An arginine projecting from a helix of the target, a 4'-phosphopantetheinyl transferase family protein from an uncultured Acetatifactor species, met all three binding loops (CDRs) of the starting nanobody. Every structure and binding effect described here was predicted by a model, and none was measured in an experiment.

Target sequence: MPFYFNLSHSGDYVLCAVSSAEIGTDIQQHCGKNVERLARRFFTEREAAALEQAGEERETRERLFYRLWARKEAYGKLTGKGIAAALEVDFLPGGTVSSPYGCSSGEVGGKRLLWEEYDSIAGYSIALCRYG

Starting nanobody: QVKLEESGGGLVQAGGSLRLSCAASERTLSTKDMAWFRQAPGAEREFVAVITSDGDFTYYADSVKGRFTISRDNAKVTVYLQMNNLKREDTAVYFCAVSRDNSRILLVGRIDYWGQGTQVTVSS

Predicted structure:
């Protein structure tokens, strides 16, 4: 019987995901400066534009940036290819800047993905990704 | 023509440390994000670390987080990689990398200039 686990560490927390199927997970402390410039450097144009459309409040933009980053990291861990595999793919939750946290699905490279996202720890973004 | 010259590689015992340097030939590279990649024998080149031109953001591959630190000195147009607690799996040729466009420097296909590489060998 296959047994998979995945670890992530950020700030004051360690996240461990355990599953009978392949899984990727990531936790990201919100601590970046100038996340709009970072998004332009590392994310898709749609993702970078979404941060600019999220309003002027830095906390809101920072939250979206790290939400996207955590999704990309979780995907990179799931595939074993690292975050580089995710940087050219648009990972906007629900296609909007204000999509709710929770379970969602998408498709990359013909493979169905299942996402779980949590906002349960203030100042952190948490994402899990597995195949569907 | 841009030239990147890595130095600081060598043979080191597991648990040891090395500091790599990458000097750039053109001062305009002080405005560019710079990255380290590595390639073990028979493997594809993989991302290690990146630092933005102003030094405000760094990012590391999971395999090196907490052990490696990237930094830069823009007056010398030089980027550094401090490698601590080295493991056998860190054995590789390490390459400095830069893109004319600062976009997506974590992607091998977006790199415009590579250094010649410096060998790091970690023995048990």
């Amino acid at each position: 019987m296959p047994f998979y686990f995945n670890l992530s560490h950020s700030g004051d927390y360690v996240l461990c995901a355990v599953s009978s199927a392949e899984i990727g997970t990531d936790i990201q402390q919100h601590c970046g400066k100038n996340v709009e410039r970072l998004a332009r450097r590392f994310f898709t144009e749609r993702e970078a534009a979404a941060l600019e459309q999220a309003g002027e409040e830095r906390e809101t933009r920072e939250r979206l940036f790290y939400r996207l980053w955590a999704r990309k990291e979780a995907y990179g861990k799931l595939t074993g290819k690292g975050i580089a595999a995710a940087l050219e793919v648009d990972f906007l939750p629900g296609g909007t800047v204000s999509s709710p946290y929770g379970c969602s699905s998408g498709e990359v490279g013909g493979k169905r993905l299942l996402w779980e996202e949590y906002d349960s720890i203030a100042g952190y973004s948490i994402a899990l990704c597995r195949y569907g | 023509q841009v030239k990147l010259e890595e130095s600081g590689g060598g043979l080191v015992q597991a648990g040891g440390s090395l500091r790599l340097s990458c000097a750039a030939s053109e001062r305009t590279l002080s405005t560019k994000d710079m990255a380290w990649f590595r390639q073990a024998p028979g493997a594809e080149r993989e991302f290690v670390a990146v630092i933005t031109s102003d030094g405000d953001f760094t990012y590391y591959a999971d395999s090196v987080k907490g052990r490696f630190t990237i930094s830069r000195d823009n007056a010398k147009v030089t980027v550094y990689l401090q490698m601590n607690n080295l493991k056998r799996e860190d054995t590789a040729v390490y390459f400095c990398a830069v893109s004319r466009d600062n976009s997506r420097i974590l992607l091998v296909g977006r790199i415009d200039y590579w250094g010649q590489g410096t060998q790091v060998t970690v023995s048990s």

With each chain numbered sequentially, that arginine was Arg41. The binder's Asp33 formed a salt bridge with it, Thr52 rested against it, and Arg104 hydrogen-bonded to it backbone to backbone. The target also presented basic Arg37, acidic Glu73 and Glu88, and nonpolar surface from Leu38, Phe42, Trp69, Ile83, Ala84 and Leu87. This nanobody served as the first working design, and each step mutated the best design found so far.

The first step was F57I in CDR2, and computed binding went down sharply. The binder's Phe57 had lain against the target's Leu38, Phe42 and Trp69, whereas the variant could not be placed reliably. Isoleucine is also hydrophobic, but its shorter, branched side chain probably could not cover the same surface. Phe57 stayed.

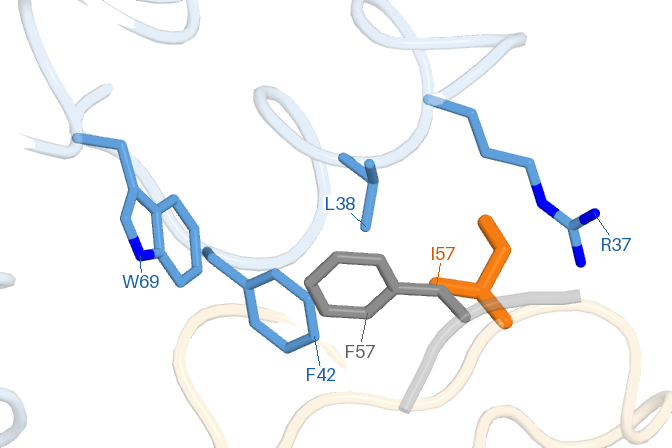
F57I is shown with the old side chain in gray, the new one in orange, and target residues Arg37, Leu38, Phe42 and Trp69 in blue. These views use one predicted model apiece and draw its polar contacts as dashes; a bond that most other predictions lack is treated as absent in the text.

With D54F, also in CDR2, computed binding fell steeply. The binder's Asp54 had formed a salt bridge with the target's Arg37. No dependable complex emerged for the variant, but a neutral ring cannot supply that charge pairing, which was a likely reason for the loss. The mutation was dropped.

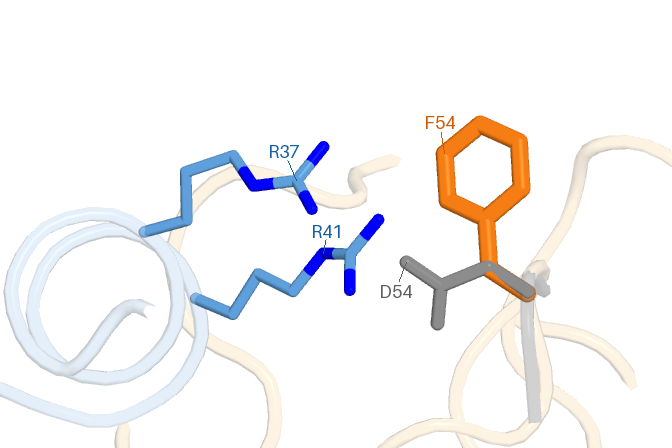
D54F is laid onto the earlier pose beside target residues Arg37 and Arg41.

The next step tried S103D in CDR3, and computed binding went down. The binder's Ser103 had only grazed the target's Arg40 and Arg41. An acid near two arginines might seem attractive, yet the variant had no trustworthy pose, and the contacts did not explain why. Serine was retained.

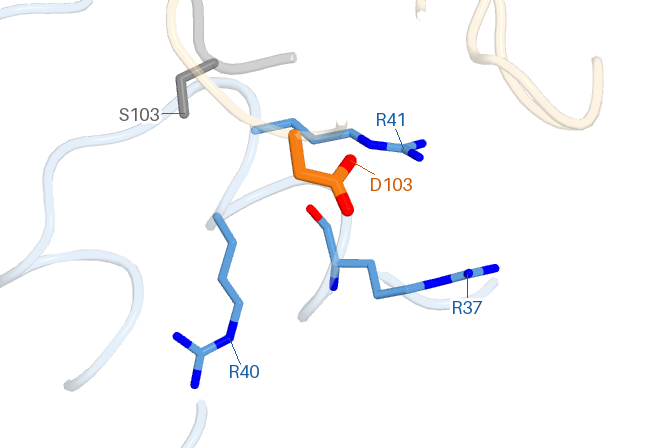
S103D is overlaid on the earlier pose with target residues Arg37, Arg40 and Arg41.

T52L in CDR2 was combined with R104K and V108K in CDR3, and computed binding went up. Where threonine had touched the target's Arg41, Leu52 reached Phe42 as well, although the binder's Phe57 lost its own contact with that ring. Lys104 gave up the arginine's hydrogen bonds to the target backbone at Arg41 and Phe43 and merely brushed Glu88. Position 108 had no lasting contact before or after, while the binder's Asn102 settled against Arg41. Leucine's added nonpolar reach may have helped, but no mutation was tested alone. All three entered the working design.

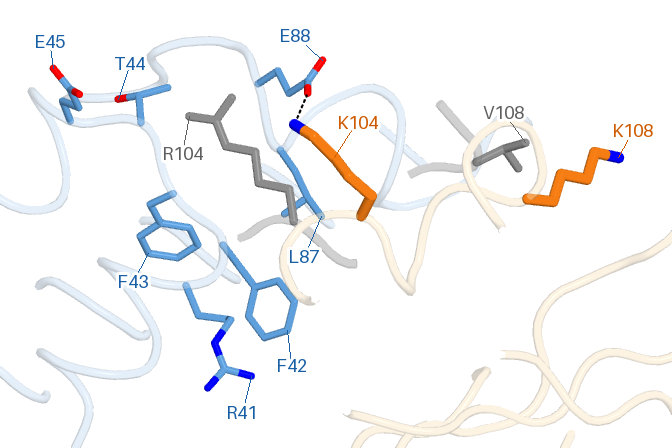
R104K and V108K are shown with target residues including Arg41, Phe42, Phe43 and Glu88.

Combining D33Y in CDR1 with D54Q and F57L sent computed binding far down. The binder's Asp33 and Asp54 had paired with the target's Arg41 and Arg37, respectively, and Phe57 had covered Leu38 and Trp69. The variant, whose position was uncertain, lacked both charges and the ring at 57, so the loss could not be assigned to one mutation. None was kept.

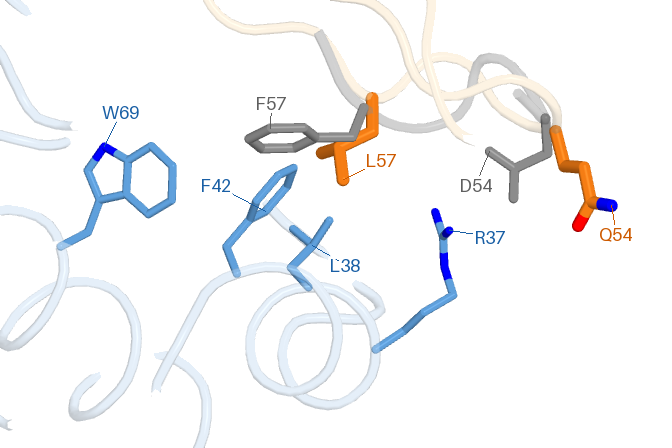
F57L and D54Q are laid onto the earlier pose near target residues Arg37, Leu38, Phe42 and Trp69.

After the adjacent CDR3 mutations K104R, I105S and L106I, computed binding stayed about level. The nanobody shifted, and its position 104 traded a faint contact with the target's Glu88 for one with Arg41. Ser105 still touched the target's Phe42, but Ile106 lost leucine's hold on Phe42 and Leu87, and Asn102 left Arg41. The binder's Phe57 and Leu107 moved against Phe42, perhaps making up the difference. The working design was unchanged.

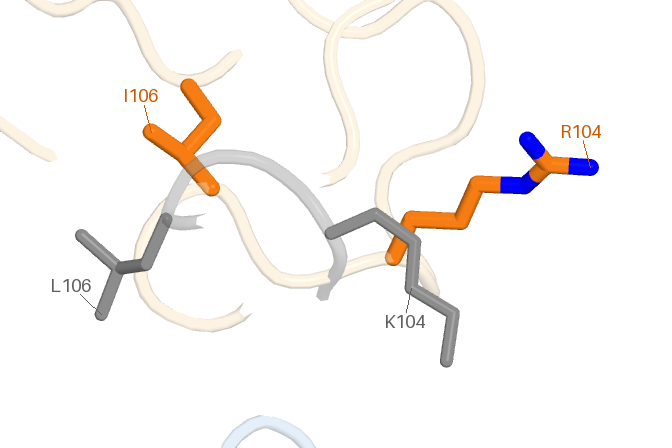
L106I and K104R are shown with the old binder laid onto the new pose.

The following step brought together D54S, Y59G and L106Y, and computed binding dropped heavily. Asp54 had paired with the target's Arg37, and Leu106 had nestled against its Phe42 and Leu87. The binder's Tyr59, in CDR2, had lain against the target's Trp69, Glu73 and Ile83 and hydrogen-bonded to Glu73, work that glycine has no side chain to do. With three areas altered and no credible pose, the causes could not be separated. The set was discarded.

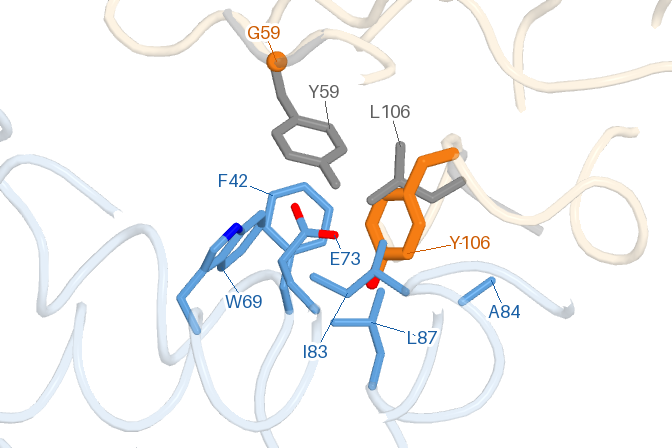
L106Y and Y59G are overlaid on the earlier pose with target residues including Phe42, Trp69, Glu73, Ile83 and Leu87.

L52S, made alone, lowered computed binding. The binder's Leu52 had pressed against the target's Arg41 and Phe42, whereas serine only skimmed Arg37 and Arg41. This suggested that the position benefited from enough nonpolar bulk to reach the phenylalanine ring. Leucine remained.

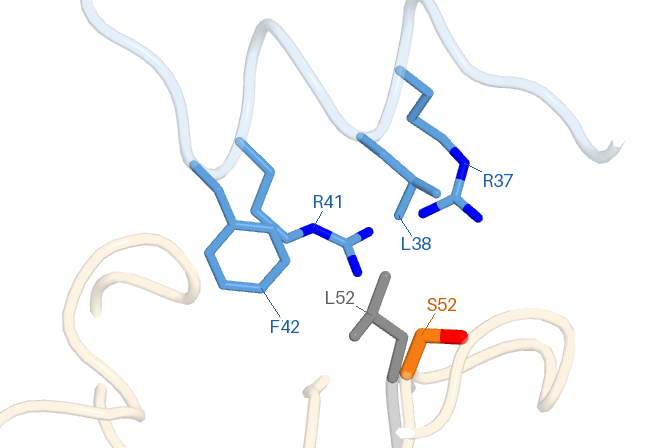
L52S is shown among target residues Arg37, Leu38, Arg41 and Phe42.

N102L in CDR3 came next, and computed binding went down. Both the old and new side chains leaned on the target's Arg41. In the binder's framework, however, Asp62 lost a salt bridge to the target's Lys77, and Lys65 lost contact with the target's His9. The cost may therefore have arisen away from the mutation itself. Asn102 was kept.

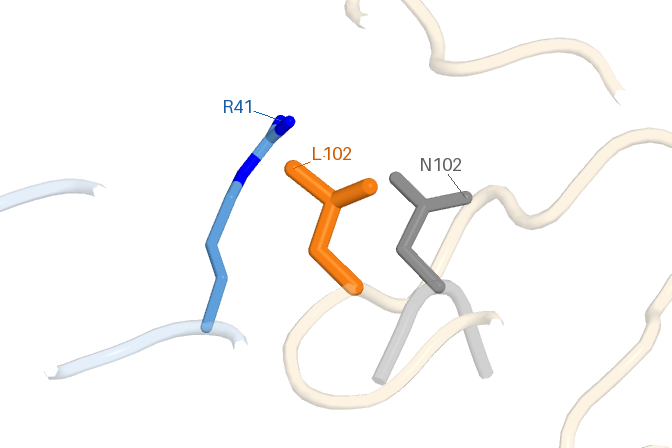
N102L is shown beside the target's Arg41.

With D54E, computed binding rose. Aspartate had formed a salt bridge with the target's Arg37 alone, while glutamate lay along Arg37 and paired with both it and Arg41. The binder's Asn102 lost its contact with Arg41. One extra methylene apparently gave the same negative charge the reach to serve both arginines, and Glu54 joined the working design.

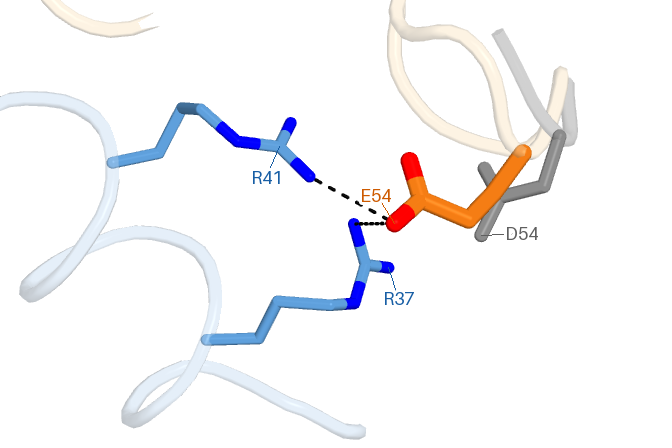
D54E is shown with target residues Arg37 and Arg41.

A step spanning all three loops, D33Y with F57I and I105F, drove computed binding far down. The binder's Asp33 had been paired with the target's Arg41, Phe57 had by now contacted Leu38, Phe42 and Trp69 again, and Ile105 had touched Phe42. The variant could not be positioned with confidence. F57I had been costly alone and might have sufficed here, leaving the effects of the other two unknown. All were rejected.

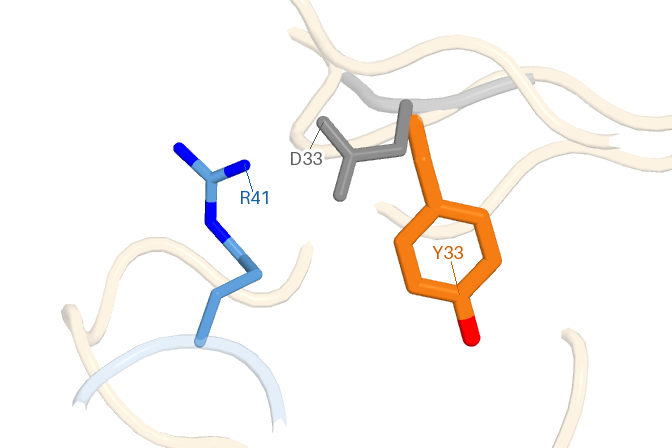
D33Y is laid onto the earlier pose next to the target's Arg41.

When E54D, L106I and K108V were made together, computed binding fell a long way. Glu54 had bridged the target's Arg37 and Arg41, Leu106 had contacted its Phe42 and Leu87, and Lys108 had held no steady contact. No reliable pose was obtained. Shortening the acid probably contributed, but each new residue had appeared in an earlier design that could be placed, so the contacts did not explain the size of the fall. The working design stood.

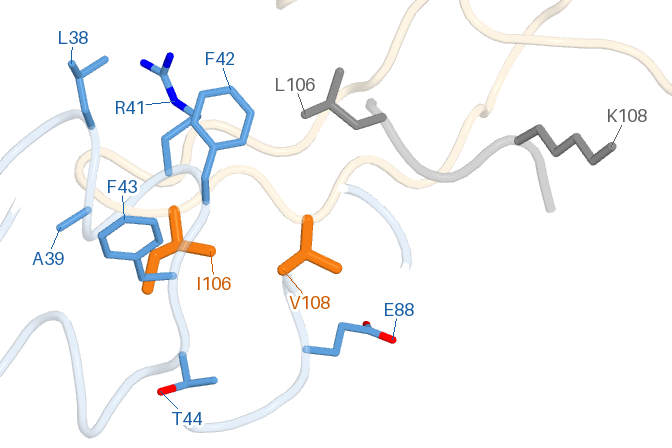
L106I and K108V are overlaid on the earlier pose with target residues including Arg41, Phe42, Phe43 and Glu88.

D33L, L52F and L106E followed, with a large drop in computed binding. Leu33 could not replace aspartate's salt bridge to the target's Arg41, and Phe52 put a bulkier group where leucine had met the target's Phe42. Glu106 brought a charge to a position that had faced the target's nonpolar Phe42 and Leu87. Any of these could have hurt, but the pose was too uncertain to tell, and none was carried forward.

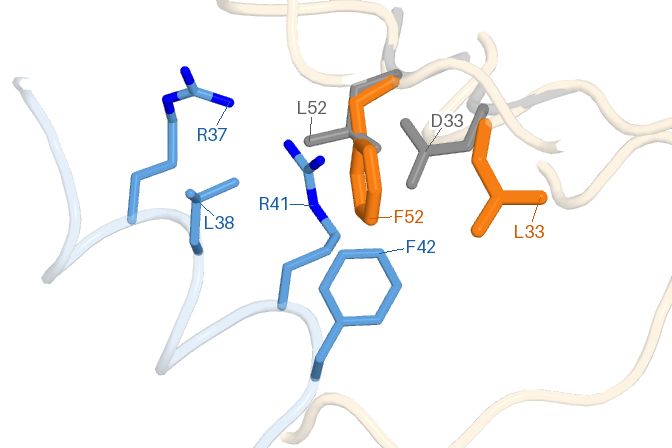
L52F and D33L are laid onto the earlier pose near target residues Arg37, Leu38, Arg41 and Phe42.

In CDR3, S103W, K104Y and L107N together took computed binding down. Trp103 reached the target's Arg40, Glu45 and Ala48, where serine had only grazed Arg41. Tyr104 gave up a salt bridge that lysine had by then formed with the target's Glu88, instead touching Phe43 and Thr44 and hydrogen-bonding to the backbones of Arg41 and Glu45. Asn107 hydrogen-bonded to Glu88 but lost leucine's contact with the target's Ala84, and the binder's Phe57 left Trp69. The new contacts apparently did not repay the losses, and the variant was set aside.

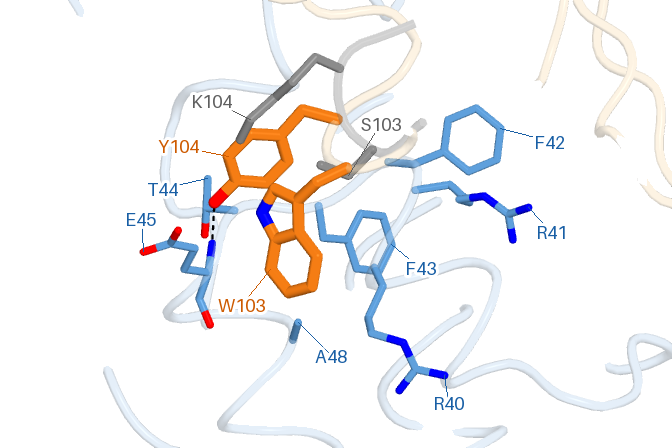
K104Y and S103W are shown with the old binder laid onto the new pose, near target residues including Arg40, Arg41, Phe43 and Glu45.

T28S in CDR1 accompanied S103V and L106I, and computed binding went up. Position 28 had no stable target contact in either form, and Val103 only brushed the target's Arg40 and Arg41. This time Ile106 preserved leucine's contacts with the target's Phe42 and Leu87. The binder's Ser53 gained a hydrogen bond to Arg41, while Lys104 exchanged its Glu88 salt bridge for a backbone hydrogen bond with Arg41 and contact with Phe42. The gain may have come from the loops resettling, though no single mutation could be credited. All three were adopted.

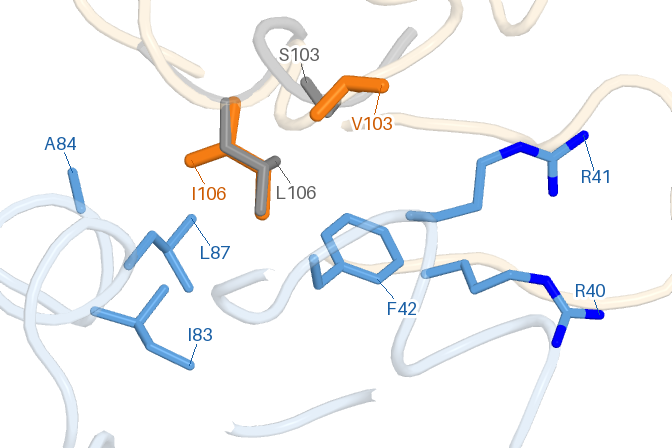
L106I and S103V are shown with target residues including Arg40, Arg41, Phe42 and Leu87.

With D33F, F57I and Y59K, computed binding went down steeply. The binder lost Asp33's salt bridge to the target's Arg41, the ring of Phe57 that had met Leu38 and Phe42, and the ring of Tyr59 that had met Trp69, Glu73 and Ile83. Lysine could in principle pair with Glu73, but no convincing pose supported that. These mutations were not kept.

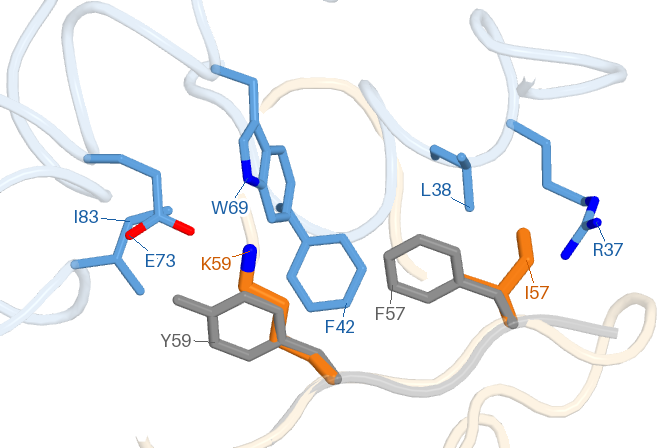
Y59K and F57I are overlaid on the earlier pose with target residues including Leu38, Phe42, Trp69, Glu73 and Ile83.

The best design overall carried T28S, T52L, D54E, S103V, R104K, L106I and V108K. Its computed binding was far above that of the starting nanobody, and its interface was predicted with moderate confidence.

Final nanobody: QVKLEESGGGLVQAGGSLRLSCAASERSLSTKDMAWFRQAPGAEREFVAVILSEGDFTYYADSVKGRFTISRDNAKVTVYLQMNNLKREDTAVYFCAVSRDNVKIILKGRIDYWGQGTQVTVSS

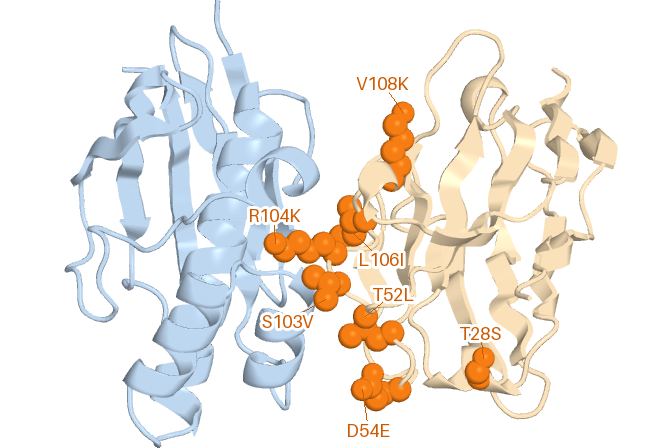
The whole final complex is shown with the target in pale blue, the binder in pale orange, and side chains that differ from the start as orange spheres.

The predictions favored a binder that met the target's Arg37 and Arg41 with acids: Asp33 for Arg41, Asp56 for Arg37, and a glutamate at 54 long enough to reach both. Hydrogen bonds from the binder's Ser53, Asn102 and Lys104 further surrounded Arg41, while Arg110 paired with the target's Glu88.

For the target's nonpolar surface, they favored leucine at binder position 52 against Phe42 and phenylalanine at 57 across Leu38 and Phe42. The best design also kept Tyr59 against the target's Trp69, Glu73 and Ile83, and aliphatic side chains at 106 and 107 around its Leu87, although these positions, like 33, were only mutated in groups.

Single mutations argued against serine at 52, phenylalanine at 54, isoleucine at 57, leucine at 102 and aspartate at 103. More broadly, the changes to avoid were those that removed an acid from 33 or 54 or an aromatic ring from 57 or 59, since every variant that did so had much lower computed binding.